# Substitutions in a minibinder against a YdhG-like protein

The target is a YdhG-like domain-containing protein from Nocardioidaceae.

Target sequence: MSDPVMDYLAGVEPAKRALIEHYYDLVLELFPEAVPGTKYAMACYTLRGKGLVSVMATKAGLSVIPFSGSLNAQVAGDFEVSEGGGSLYCTVERPLPDEAFAELVRLRAAQIG

Starting binder sequence: NRDEEFRRKYEEILRVLGALIREPGMADINRQRARVLRDMALQQIREPPGSPEAIAEVIEIIISALRILVEEIAARAAQ

This is the structural model for those sequences.
Amino acid sequence: MSDPVMDYLAGVEPAKRALIEHYYDLVLELFPEAVPGTKYAMACYTLRGKGLVSVMATKAGLSVIPFSGSLNAQVAGDFEVSEGGGSLYCTVERPLPDEAFAELVRLRAAQIG
Amino acid sequence: NRDEEFRRKYEEILRVLGALIREPGMADINRQRARVLRDMALQQIREPPGSPEAIAEVIEIIISALRILVEEIAARAAQ
């Protein structure tokens, strides 16, 4: 088997794929040791065996999933967060700013320890 | 109370997953995704994390994954 993130992205429409690839490049800049994998039946990056972040394409745009219910609200500003906090929603037309995404990943990495 | 709220959430999660797993004509990949999530939910019910906060977080991630799956199934059906 190859890389599950690459496998997932092969089926994602190009504009969404490009934005997800950008976010995963930020993950690897922050945490070069992060490894692509599968958690909760979702392609994601992992850190020390735990889900670090998944960015998934949806009909409306993207869902950002940091494997925690308490982190998205800390970075979301006026971006919509699911009830319970597990998903943050953005779009290609209005992406989550790089600074907010980076902070989200740092917060999740701190939980992982 | 929190224990009953968690139980209700898991019951709804499992009801939806069971329906997806049994749905005639479901694409094999999506049926398998539903089985993975169901098995995870059942394991978490059997051996929950040691704190209510950890239980709530697992539930929220399962819900996030399930919403993605349901939406992808619905999009395929709408073609």

All structures and binding outcomes described here are computed, and none has been measured.

## The helices facing target I65, Y40 and G84

Round 1 makes the substitution S64R in helix 3 of the starting binder, our running best at the outset. The serine rests against target I65 and hydrogen-bonds to target S87. According to the prediction, S64R makes the binder far worse at holding the target. The variant has no reliable bound structure from which to read new contacts. Arginine is much longer than serine, so it plausibly crowds the site while giving up the serine's hydrogen bond.

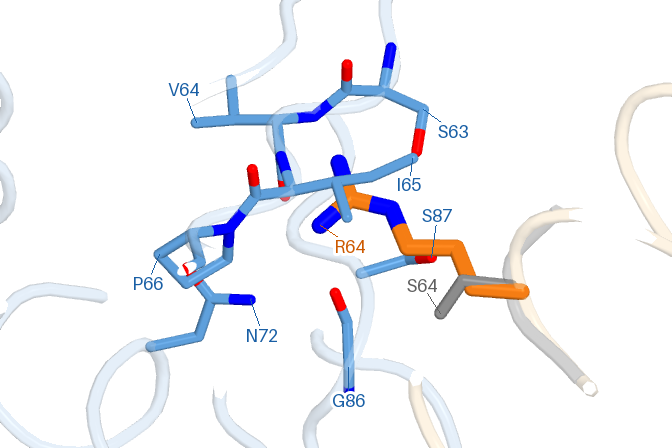
S64R overlaid on the earlier pose near target I65 and S87, with the old side chain gray, the new one orange and target residues blue. Throughout, dashed lines are the polar contacts of just the one model drawn; only those that persist from model to model count as bonds in the text.

Round 2 tries L37K in binder helix 2, where leucine lies against target Y40 and A41. Against the running best, L37K likely loses on binding by a wide margin. The binder can no longer be placed with confidence. An aromatic ring and a methyl group suit a nonpolar neighbor, and they probably offer little to repay a charged lysine for shedding its water.

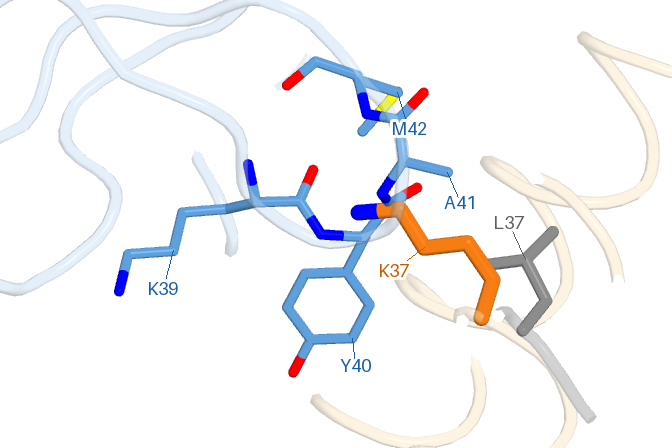
L37K superimposed on the earlier pose, beside target Y40 and A41.

Round 3 introduces E60R in binder helix 3, replacing a glutamate that touches target G84. Carrying E60R, the binder is predicted to bind far worse than the running best. Its position on the target becomes uncertain. The substitution both reverses the charge and lengthens the side chain next to a glycine-rich target loop, and either change could be responsible.

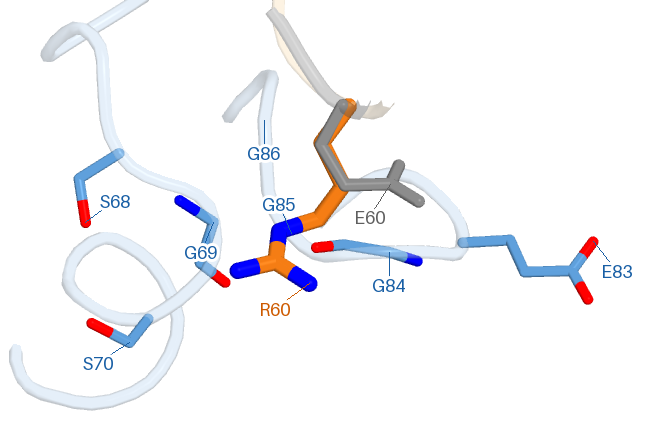
E60R laid onto the earlier pose, near target E83, G84 and G85.

Round 4 puts S64K at the binder serine that contacts target I65 and S87. Relative to the running best, S64K greatly weakens the modelled association with the target. No dependable complex emerges. Lysine is slimmer than arginine but still long and positive, which suggests that this spot has little room for such a side chain.

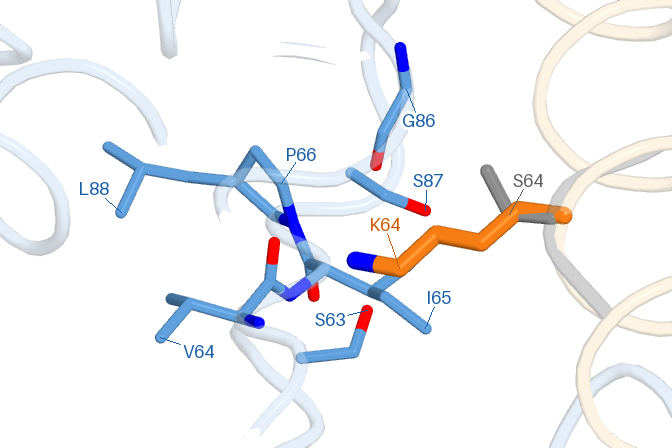
S64K overlaid on the earlier pose, with target I65, G86 and S87.

Round 5 tests M40K in binder helix 2, where methionine leans on target Y40. According to the prediction, M40K leaves the binder much less able to hold the target. The lysine's contacts cannot be assigned with confidence. Both side chains are long and flexible, so the likely problem is placing a charge where nonpolar surface met the tyrosine.

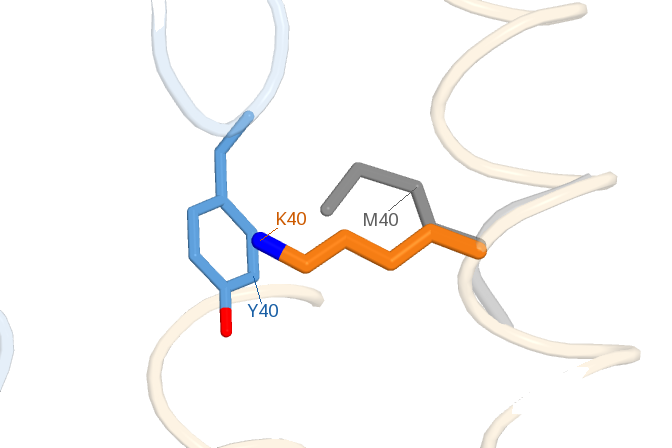
M40K superimposed on the earlier pose, next to target Y40.

Round 6 makes L37Y at the binder leucine beside target Y40 and A41. Against the running best, L37Y likely loses heavily on binding. The bound arrangement is too uncertain to interpret. Tyrosine is uncharged, so charge cannot be the whole story at this position: its rigid ring or polar hydroxyl may fit poorly where leucine sat.

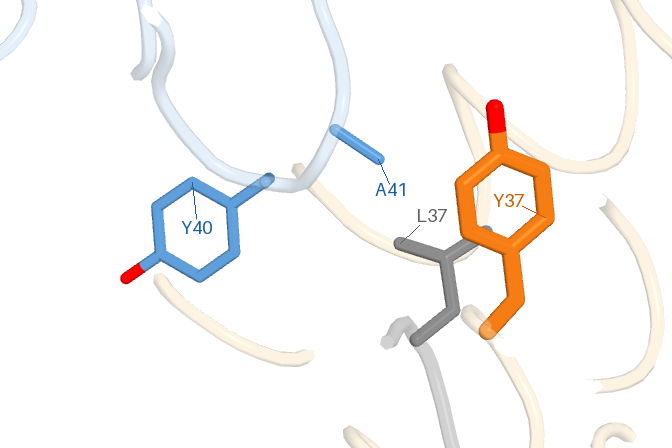
L37Y shown with target Y40 and A41.

Round 7 tries V36W in binder helix 2, at a valine that sits against target A41. Carrying V36W, the binder is expected to bind worse than the running best. The tryptophan only grazes target A41. Its large ring apparently finds no matching surface, a reminder that a bigger side chain need not make a bigger interface.

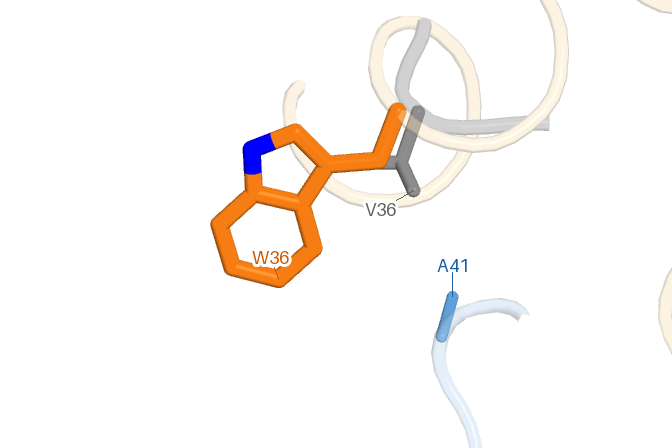
V36W beside target A41.

Round 8 introduces S64H, again replacing the binder serine that touches target I65 and hydrogen-bonds to target S87. Relative to the running best, S64H sharply weakens the predicted association. The binder has no trustworthy placement. Histidine can form hydrogen bonds and is usually neutral, so excess size is the simplest explanation that also covers arginine and lysine.

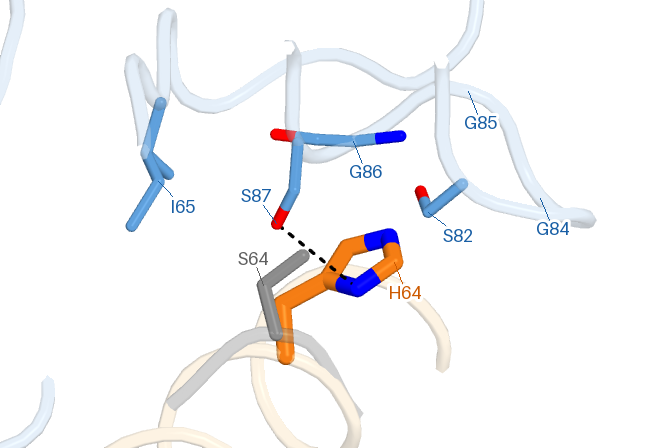
S64H among target I65, S82, G86 and S87.

## The target loops at S68, K59 and Y40

Round 9 tests E57D in binder helix 3. The glutamate lies against target S68 and hydrogen-bonds to it. According to the prediction, E57D makes the binder better at holding the target, and this variant becomes the running best. Aspartate keeps those interactions and adds a hydrogen bond to the backbone of target G69. It has the same charge on a side chain shorter by one carbon, which probably sets the carboxylate at a better distance from this loop and leaves less flexibility to lose on binding.

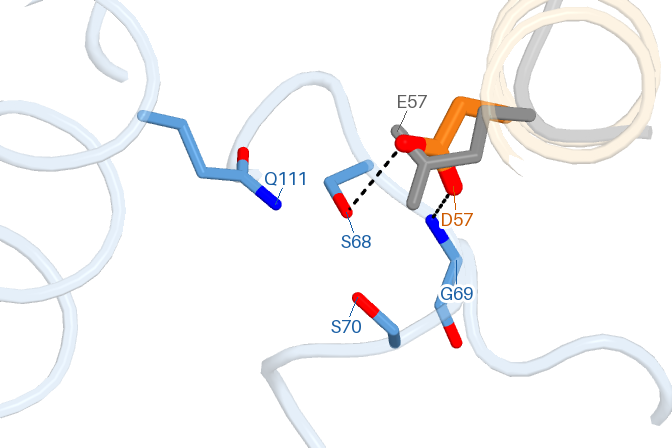
E57D with target S68, G69 and S70.

Round 10 adds E71M to the design carrying D57. This helix 3 glutamate rests on target T58 and K59 and hydrogen-bonds to the backbone of the latter. Against the running best, E71M likely loses a great deal of binding strength. No credible bound structure is obtained. Methionine has similar reach but no carboxylate, so the loss may reflect the missing hydrogen bond, and perhaps lost attraction to the target lysine.

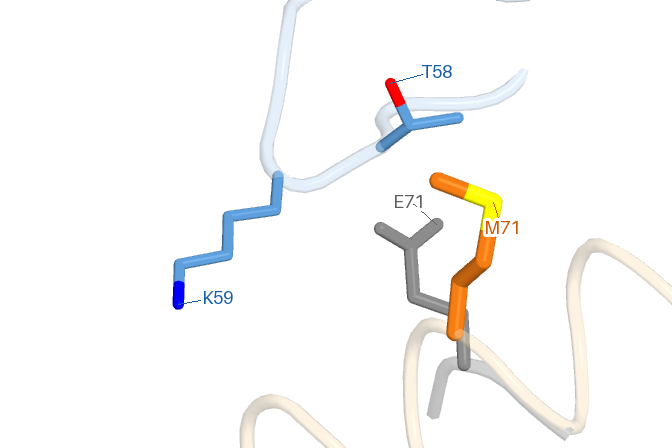
E71M next to target T58 and K59.

Round 11 makes I61H in binder helix 3, where isoleucine nestles against target Y40 and F67. Carrying I61H, the binder is computed to bind far worse than the running best. Where the histidine would sit is unclear. These aromatic target residues seem to prefer a branched hydrocarbon to a flat, polar ring whose nitrogens need hydrogen-bond partners.

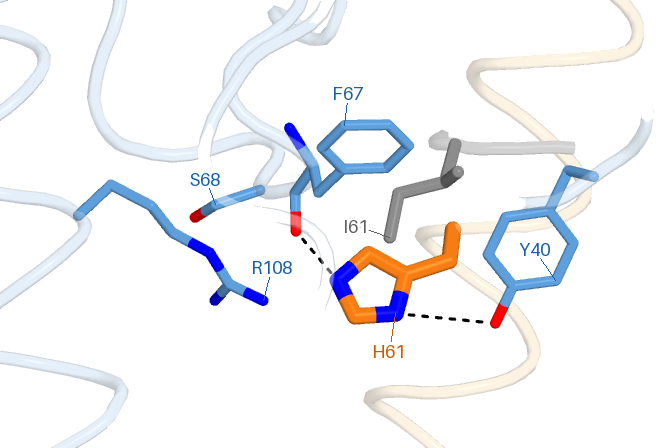
I61H near target Y40, F67 and S68.

Round 12 applies V36W again, now in the D57 background, where the binder's valine makes only light contact with target A41. Relative to the running best, V36W greatly weakens the predicted association. This time tryptophan does settle against target A41, but binder R33 loses its contact with that residue. The ring may be displacing its neighbor, although that exchange alone does not clearly explain so large a drop.

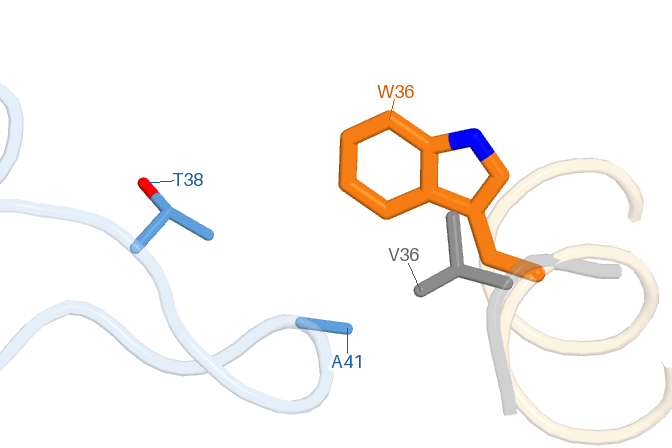
V36W shown with target T38 and A41.

Round 13 repeats L37K in the same background, where the binder's leucine contacts only target Y40. According to the prediction, L37K makes the binder far worse at holding the target. Once again, the complex cannot be modelled reliably. Seeing the same outcome with either E57 or D57 in the binder supports the idea that position 37 needs a nonpolar side chain.

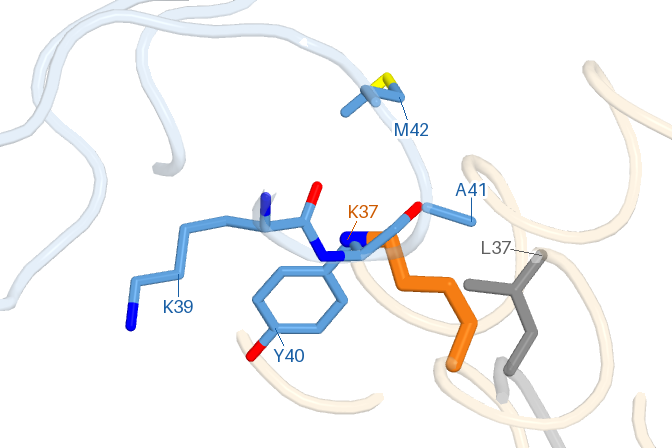
L37K laid onto the earlier pose, with target K39, Y40, A41 and M42.

## Target G84 and the stretch from Y40 to M42

Round 14 tries E60N at the binder glutamate touching target G84. Against the running best, E60N likely wins on binding, and it is carried forward with E57D. Asparagine stays against target G84 and now hydrogen-bonds to its backbone. Elsewhere, binder I61 gains contact with target I65, while binder D57 loses its hydrogen bond to target S68. Glycine offers only backbone to a partner, and a short, neutral amide may engage it more readily than the longer, charged glutamate or arginine.

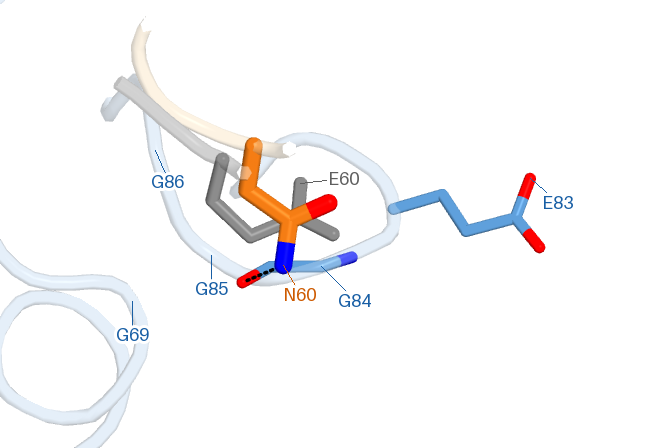
E60N beside target E83, G84, G85 and G86.

Round 15 introduces M40I at the binder methionine lying on target Y40. Carrying M40I, the binder is predicted to bind better than the running best, so the substitution joins E57D and E60N. Isoleucine meets the same tyrosine, and binder I61 loses its contact with target I65, so the contacts do not explain the gain. One possibility is that isoleucine preserves the nonpolar character that lysine gave up, while being less flexible than methionine.

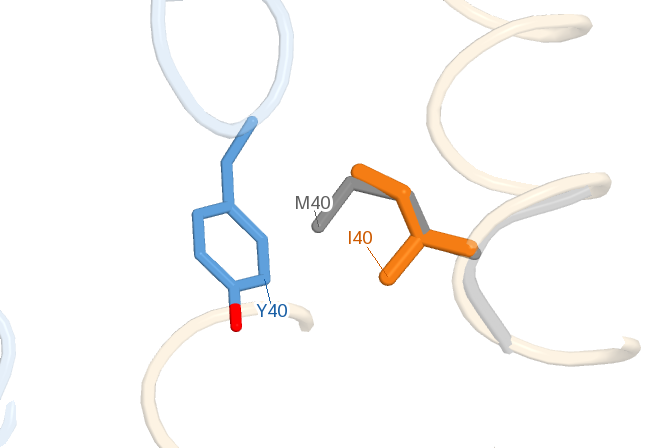
M40I next to target Y40.

Round 16 tests L37N. In the current running best, this leucine touches both Y40 and A41 of the target. Relative to that design, L37N severely weakens the computed association. No convincing binding arrangement is found. Asparagine is fairly close to leucine in shape but polar. Taken with lysine and tyrosine, it suggests that this position depends on leucine's hydrocarbon surface.

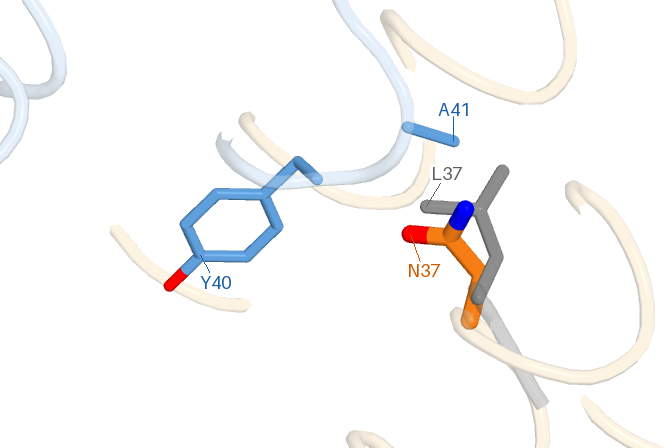
L37N overlaid on the earlier pose, near target Y40 and A41.

Round 17 makes A65G in binder helix 3, where alanine presses against target M42. According to the prediction, A65G makes the binder much worse at holding the target. Glycine only brushes target Y40 and M42, and binder V36 loses contact with target A41. Removing the methyl group probably leaves a gap, and glycine's flexible backbone may also destabilize the helix.

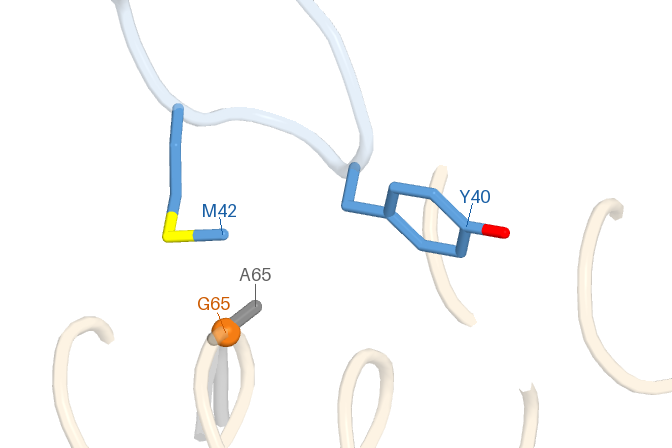
A65G with target Y40 and M42.

Round 18 tries V36I at the binder valine resting on target A41. Against the running best, V36I likely ties on binding, and valine is retained. Isoleucine contacts the same target alanine and gains no new partner. The position seems to tolerate a small increase in size without benefiting, whereas tryptophan appears to be too large a step.

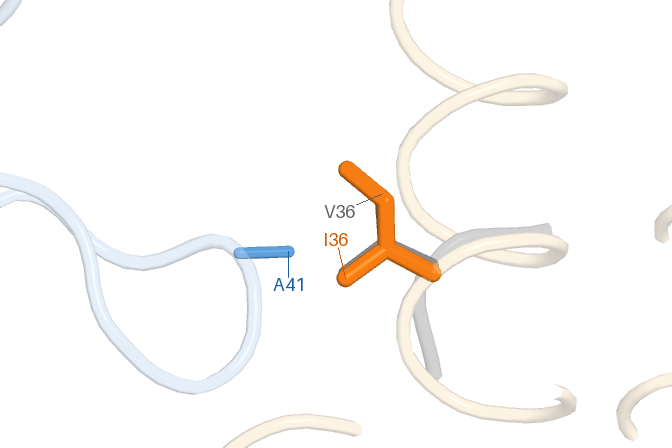
V36I beside target A41.

## The interface as a whole

The best design overall carries E57D+E60N+M40I. It is predicted to bind far better than the starting binder, and its interface is modelled with confidence.

Final binder sequence: NRDEEFRRKYEEILRVLGALIREPGMADINRQRARVLRDIALQQIREPPGSPEAIADVINIIISALRILVEEIAARAAQ

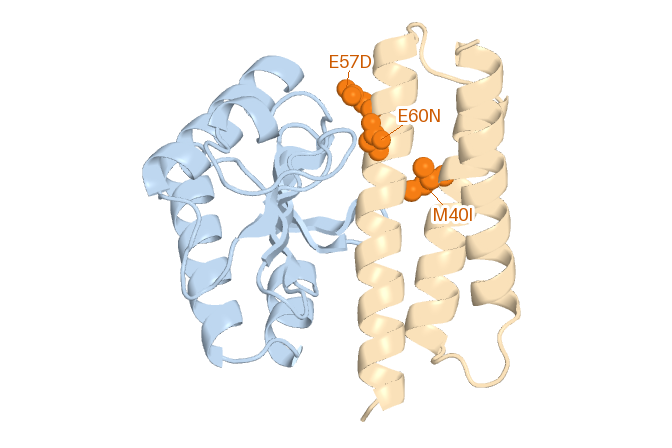
The whole final complex, with the target pale blue, the binder pale orange and the side chains that differ from the start as orange spheres.

The predictions favor aliphatic side chains around target Y40, A41, M42 and F67. On the binder, that means leucine at 37, isoleucine at 40 and 61, alanine at 65, and valine or isoleucine at 36. Binder R33, I62 and I68 also touch target A41, Y40 and M56 respectively, but their preferences are untested.

Along the rest of binder helix 3, the predictions favor polar groups with the reach to form hydrogen bonds, often to the target's backbone. Binder D57 meets the backbone of target G69, binder N60 that of target G84, and binder E71 that of target K59, while the binder's small S64 bonds to target S87.

The choices predicted to harm binding are bulky residues at binder position 64, tryptophan at 36, arginine at 60, and polar or charged groups at 37, 40 and 61. Glycine at 65 and methionine at 71 are also disfavored. In these models, the target prefers compact nonpolar packing around its Y40, supported by well-placed hydrogen bonds to the surrounding loops.